Target, a Regulator of ribonuclease activity B domain-containing protein from Cellulomonas sp. WB94: MEVGAVCPRLRPVDLESLVDQQRQKTAETWSVLLDHGLREGSPLDVETFFFADDEAAAVSLVEALAAEGTTATTESFQAKAGLFRKKTVWAVQADSALPVASLAVLADLTEAMVRQAARAGAVYDGWGAQIPES

Starting nanobody (VHH), numbered sequentially along the chain: QVQLVESGGGLVQPGGRLRLSCAASGFIIGGFPMQWYRQSPGTERELVAAIRTGSGYTDYGDSVKGRFTISRDNAKTTVYLEMNSLKPEDTATYYCSARRGKTRYWGRGTQVTVSS

Predicted complex (target, then binder):
Amino acid sequence: MEVGAVCPRLRPVDLESLVDQQRQKTAETWSVLLDHGLREGSPLDVETFFFADDEAAAVSLVEALAAEGTTATTESFQAKAGLFRKKTVWAVQADSALPVASLAVLADLTEAMVRQAARAGAVYDGWGAQIPES
Amino acid sequence: QVQLVESGGGLVQPGGRLRLSCAASGFIIGGFPMQWYRQSPGTERELVAAIRTGSGYTDYGDSVKGRFTISRDNAKTTVYLEMNSLKPEDTATYYCSARRGKTRYWGRGTQVTVSS
Repeated sequence: MEVGAVCPRLRPVDLESLVDQQRQKTAETWSVLLDHGLREGSPLDVETFFFADDEAAAVSLVEALAAEGTTATTESFQAKAGLFRKKTVWAVQADSALPVASLAVLADLTEAMVRQAARAGAVYDGWGAQIPES
Repeated sequence: QVQLVESGGGLVQPGGRLRLSCAASGFIIGGFPMQWYRQSPGTERELVAAIRTGSGYTDYGDSVKGRFTISRDNAKTTVYLEMNSLKPEDTATYYCSARRGKTRYWGRGTQVTVSS
């Protein structure tokens, strides 16, 4: 029994299927951004989320993202995994400053992030953006 | 900049239930990871529950597993903690928390007191 485990054991029988699924989810999120006032072509700061079961995977992902010019940070949490056990969970967050937001740009970003996570042995966990208030 | 606002705390008898809410500031579309922590006087702040952004996976501290449920309403960018079968040892200040960049943000906290 995995107590405190945060990484699903995805059956990556088809990385391409996962990429397609996440690109579709990004298209849905894009529609919500437009509904909330984002204009296509405007700048957008995007934060992408990942998690990993071990430090090596998290560090590998951060380094791979940095090599592509993407700033990322990592943080660990201790989760209880039983009466006298603890399990460390690693979260990675990547920051992408998009000068020109479009569905194509976000979908390509999504695909790149999904593939980078798979390469590093980490799990892609979506993205979010805050629409500027003024 | 992220502002987190908790609500729903209160005084409840043992065996009772409460639902805590954490509202994130602004219009954060797509979601974000969120955690609930709690702290009693004289103790370290402890992780109670966590929810992931895209996958929706949840995790719980052993002492609350089976009694507490974390969930999300993406339409309102709100995260909830449903607390059932409350016990005196659940008495604490409950905080929601999220990390943006290198900064971890905390709400002001909401008090939960379980007493007869």

All structures and effects described here were computed, and none was measured.

## Mutant 1: G101K

Applied to the starting binder, G101K was predicted to benefit binding. The new CDR3 lysine kept glycine's backbone hydrogen bond to target Glu47 and added a salt bridge with target Asp45. A positive charge beside these acidic residues probably helped in this setting, and the substitution was carried forward.

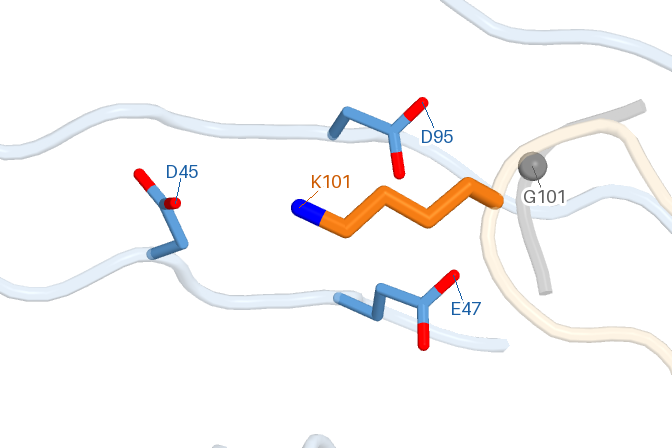
G101K with target Asp45, Glu47 and Asp95, showing the old residue in gray, the new one in orange and the target's residues in blue. Dashes in these pictures mark polar contacts in a single prediction; the text counts only contacts that most of the models share.

## Mutant 2: R52L/R100N

R52L/R100N hurt predicted binding severely and was discarded. Binder Arg52 in CDR2 had rested against target Phe51, while Arg100 in CDR3 had formed a salt bridge with target Glu47. The mutant could not be placed reliably on the target, so its contacts offered no explanation.

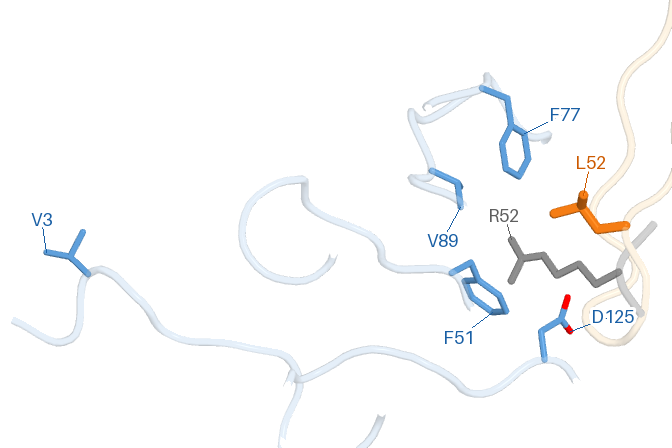
R52L with target Val3, Phe51, Phe77, Val89 and Asp125.

## Mutant 3: S55V

The S55V mutant showed poorer predicted binding than the best design so far and was dropped. Binder Ser55 had hydrogen-bonded to target Asp125 through both backbone and side chain. Valine, which lacks the hydroxyl, found no stable contact here. The binder shifted, and its Ile29 left target Val32 and Leu33, suggesting that serine had helped hold this particular arrangement.

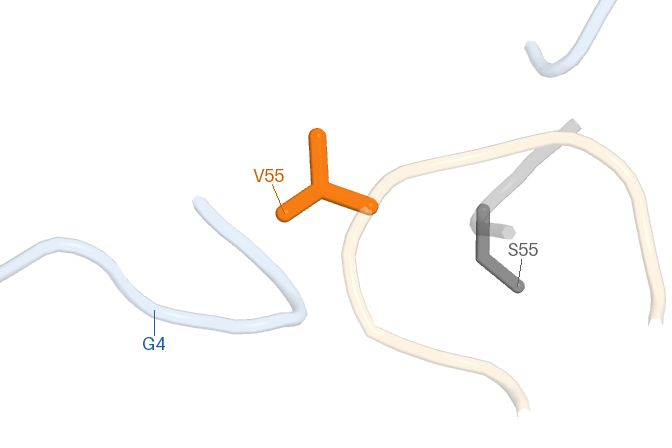
S55V with target Gly4, the old binder superimposed on the new pose.

## Mutant 4: I28W/I29H

I28W/I29H was expected to weaken binding and was not kept. In CDR1, Trp28 lay against target Gly128, Ala129 and Gln130, a stretch that Ile28 had only grazed. However, His29 lost isoleucine's packing against target Val32, Leu33 and Ile131 and its backbone bond with Ala129. Losing this hydrophobic fit may have outweighed the tryptophan's added contact.

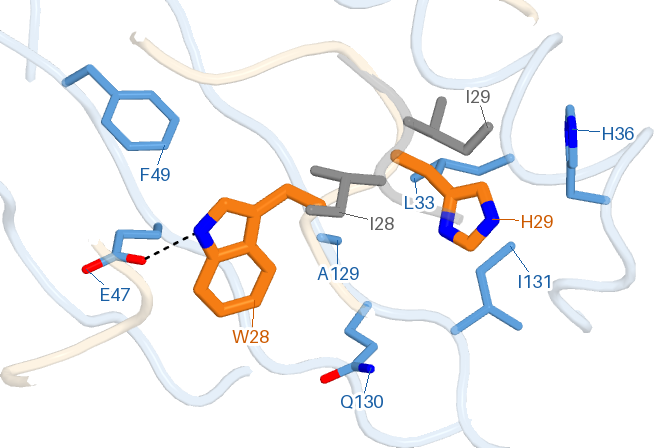
I28W/I29H with target residues including Leu33, His36, Ala129, Gln130 and Ile131.

## Mutant 5: T58H

Under T58H, predicted affinity moved downward, so threonine stayed. Neither residue at this CDR2 position engaged the target consistently, leaving no direct explanation. Elsewhere, binder Phe27 and Ile29 lost their backbone bonds with target Ile131 and Ala129.

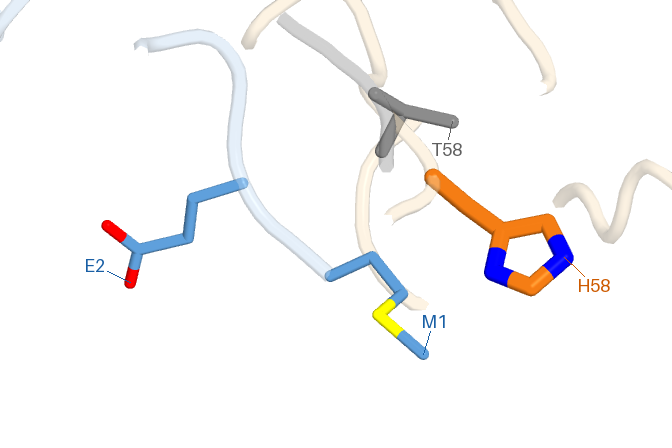
T58H with target Met1 and Glu2.

## Mutant 6: T53G/R99Q

The computed effect of T53G/R99Q on binding was neutral, and the pair was not adopted. Binder Gly53 gave up threonine's packing against target Phe49 and its backbone bond to Asp125. Binder Gln99 lost arginine's salt bridge with target Glu75 and hydrogen bonds to Thr73 and Gln93. The binder repositioned, and new CDR1 contacts may have compensated.

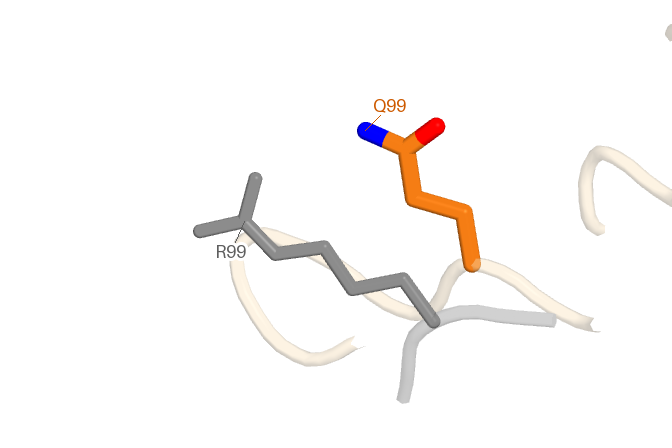
R99Q, with the old binder superimposed on the new pose and no target residue near enough to draw.

## Mutant 7: F32G/R52Y

Applied to the best design so far, F32G/R52Y was predicted to be highly beneficial, and both substitutions were carried forward. Binder Phe32 had packed against target Phe49, whereas Gly32 hydrogen-bonded through its backbone to target Asp125. Binder Tyr52 kept arginine's contact with target Phe51 and also reached Val89 and Asp125.

The binder settled into a new position, with its Gly26 bonded to the backbone of target Ile131. Glycine may have let CDR1 approach the target strand while tyrosine suited the aromatic surface, but their contributions were not separated.

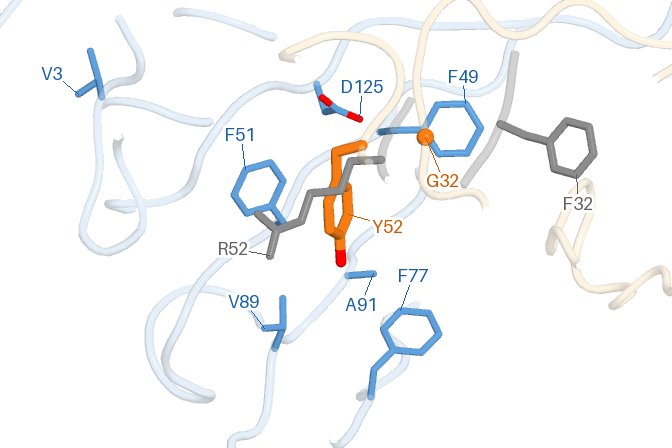
F32G/R52Y with target residues including Phe49, Phe51, Phe77, Val89 and Asp125.

## Mutant 8: G30V/G54I/S55N

G30V/G54I/S55N greatly hurt modelled binding and was rejected. Binder Gly30 had paired with the backbone of target Trp127. Valine paired with target Ala129 instead and met the helix at Thr29, Val32 and Leu33. In CDR2, Ile54 added packing against target Tyr124 and Asp125, but Asn55 lost serine's bonds to that aspartate. The new packing apparently could not offset the displaced hydrogen bonds.

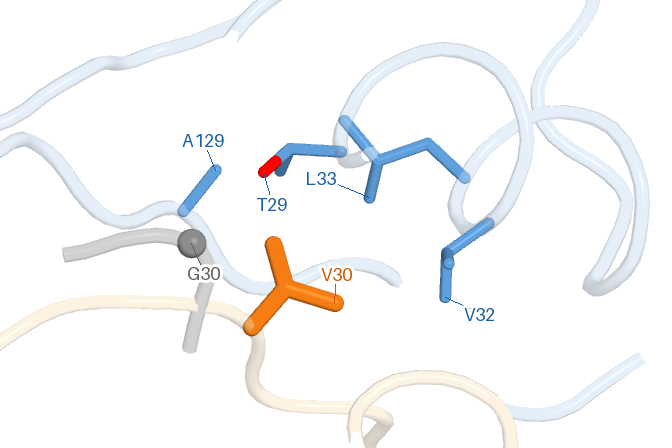
G30V with target Thr29, Val32, Leu33 and Ala129, the old binder superimposed on the new pose.

## Mutant 9: R99K/K101G/K102R

The R99K/K101G/K102R mutant showed essentially unchanged predicted binding and was not retained. Binder Lys99 preserved the salt bridge with target Glu75, while Gly101 lost the one with target Asp45 but kept a backbone bond to Glu47. Binder position 102 went from glancing contacts to no lasting ones. The Lys101 salt bridge therefore seemed dispensable in this combination.

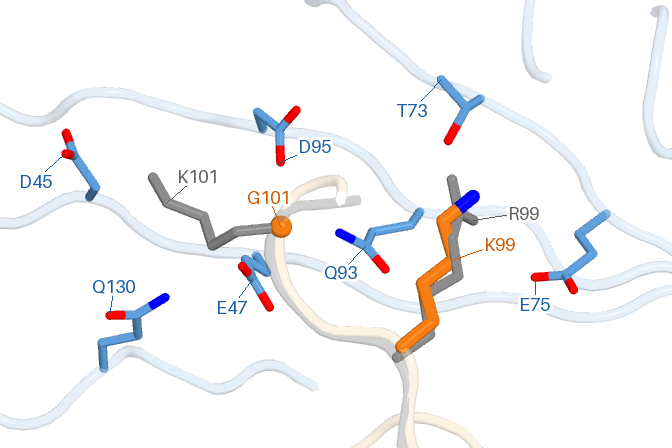
R99K/K101G with target residues including Asp45, Glu47, Glu75 and Gln93.

## Mutant 10: G26D/F27M/S55V

G26D/F27M/S55V was expected to strengthen binding, and all three substitutions were carried forward. Binder Asp26 maintained the backbone pairing with target Ile131, and Met27 only brushed target Gln130, where phenylalanine had packed. Binder Val55 lost serine's side-chain bond but kept the backbone bond to target Asp125 and packed against it and Phe51.

Valine had found no such contacts in mutant 3. The intervening change in pose may have brought a nonpolar surface within reach, although the gain could not be assigned to valine alone.

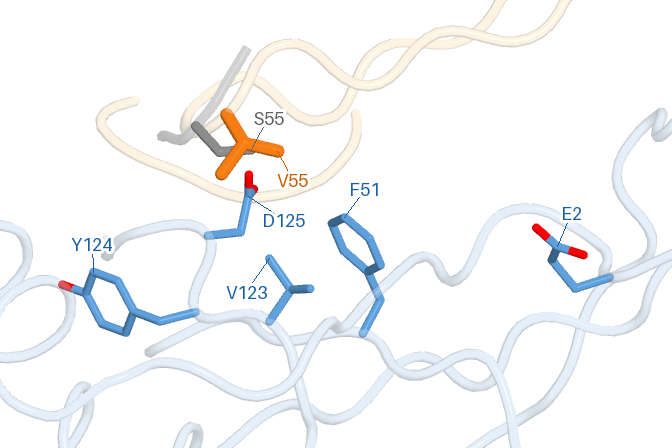
S55V with target Glu2, Phe51, Val123, Tyr124 and Asp125.

## Mutant 11: D26E

Under D26E, computed affinity hardly moved, and aspartate stayed. Binder Glu26 retained the bond with target Ile131, which involved only backbone atoms. Its longer side chain reached target Glu133, where repulsion between like charges may have cancelled the added packing.

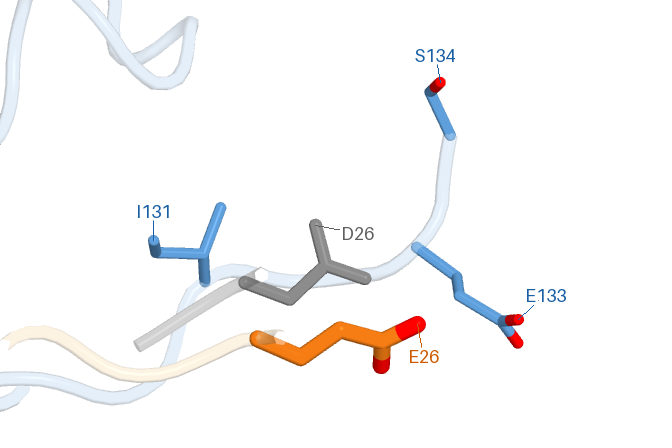
D26E with target Ile131, Glu133 and Ser134.

## Mutant 12: G30V

The predicted effect of G30V alone was strongly negative, and glycine was retained. Binder Val30 lost the backbone pairing with target Trp127 and made only marginal contacts. That bond had also disappeared in mutant 8, suggesting that a branched side chain prevented close approach to this strand.

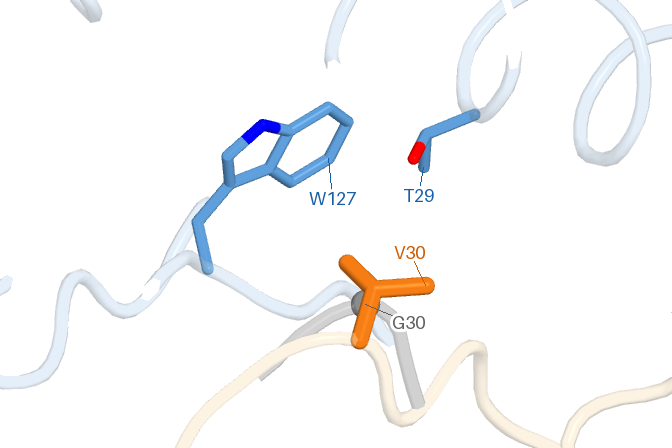
G30V with target Thr29 and Trp127.

## Mutant 13: G32I/T53R

Applied to the best design so far, G32I/T53R was predicted to be highly detrimental and was discarded. Binder Gly32 had bonded through its backbone to target Asp125, which binder Thr53 lightly touched. Larger side chains may have crowded this site, but no dependable model of the complex emerged to support that reading.

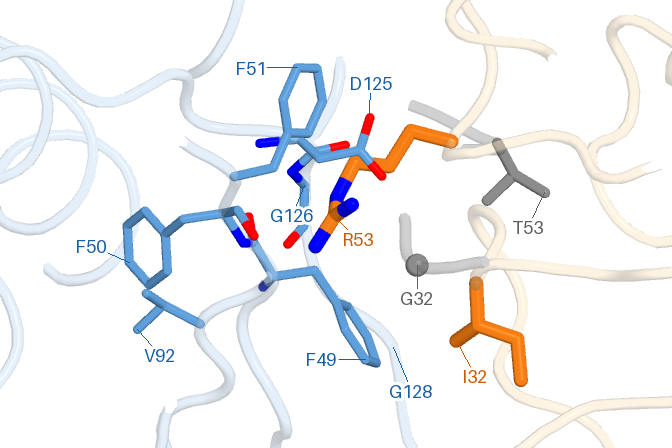
G32I/T53R superimposed on the earlier design's pose, with target residues including Phe49, Phe51, Asp125 and Gly126.

## Mutant 14: Y105N

Y105N did not appreciably change predicted binding and was not adopted. Tyr105 in CDR3 had only skimmed target Gln130, and asparagine made no persistent contact, consistent with a peripheral position.

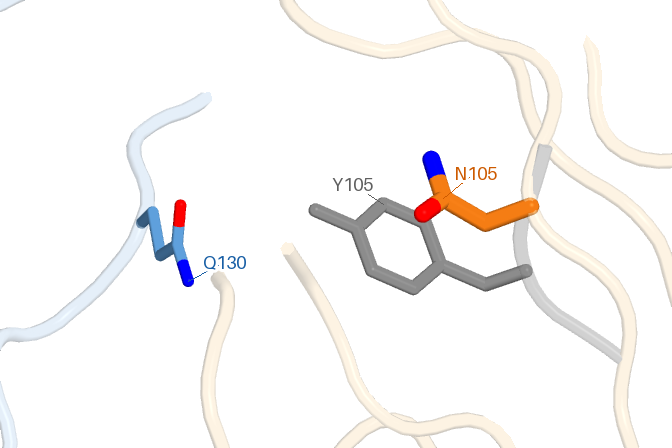
Y105N with target Gln130.

## Mutant 15: Y52M/G54K

The Y52M/G54K mutant showed far poorer predicted binding and was rejected. Binder Met52 still met target Phe51 and Phe77 but no longer Asp125. Binder Lys54 kept a hydrogen bond to that aspartate but lost glycine's pairing with its backbone. The binder moved, and its Gly30 and Gly31 lost their bonds with target Trp127, so contact with the aromatic patch seemed insufficient to hold it in place.

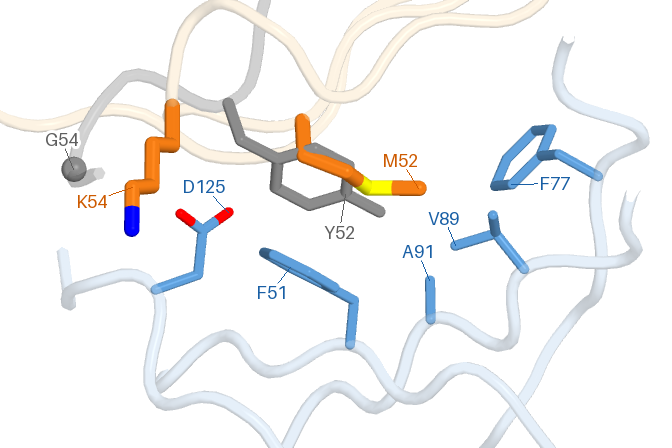
Y52M/G54K with target Phe51, Phe77, Val89, Ala91 and Asp125.

## Final design and target preferences

The best design overall was mutant 10, carrying G26D/F27M/F32G/R52Y/S55V/G101K. It had a confidently modelled interface and was predicted to bind far better than the starting nanobody.

Final sequence: QVQLVESGGGLVQPGGRLRLSCAASDMIIGGGPMQWYRQSPGTERELVAAIYTGVGYTDYGDSVKGRFTISRDNAKTTVYLEMNSLKPEDTATYYCSARRKKTRYWGRGTQVTVSS

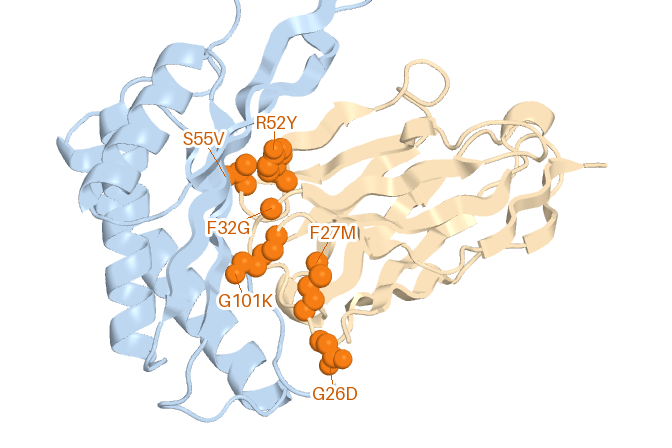
The final complex, with the target in pale blue, the binder in pale orange and side chains differing from the start as orange spheres.

The predictions favored a binder whose CDR1 backbone ran closely along target residues 125 to 131, hydrogen-bonding through Asp26, Ile28 and Gly30 to Gly32, with Ile28 also packing against target Leu33. In CDR2, they favored Gly54 beside target Asp125, and aromatic or nonpolar side chains (Tyr52, Tyr57 and, depending on the pose, Val55) against target Phe51. Binder Lys101 suited the target's acidic patch, although CDR3 tolerated several changes.

The clearest thing to avoid was valine in place of binder Gly30. Larger residues replacing the glycines at binder positions 32 and 54, or leucine or methionine at 52, also accompanied large predicted losses, though only in combination with other substitutions.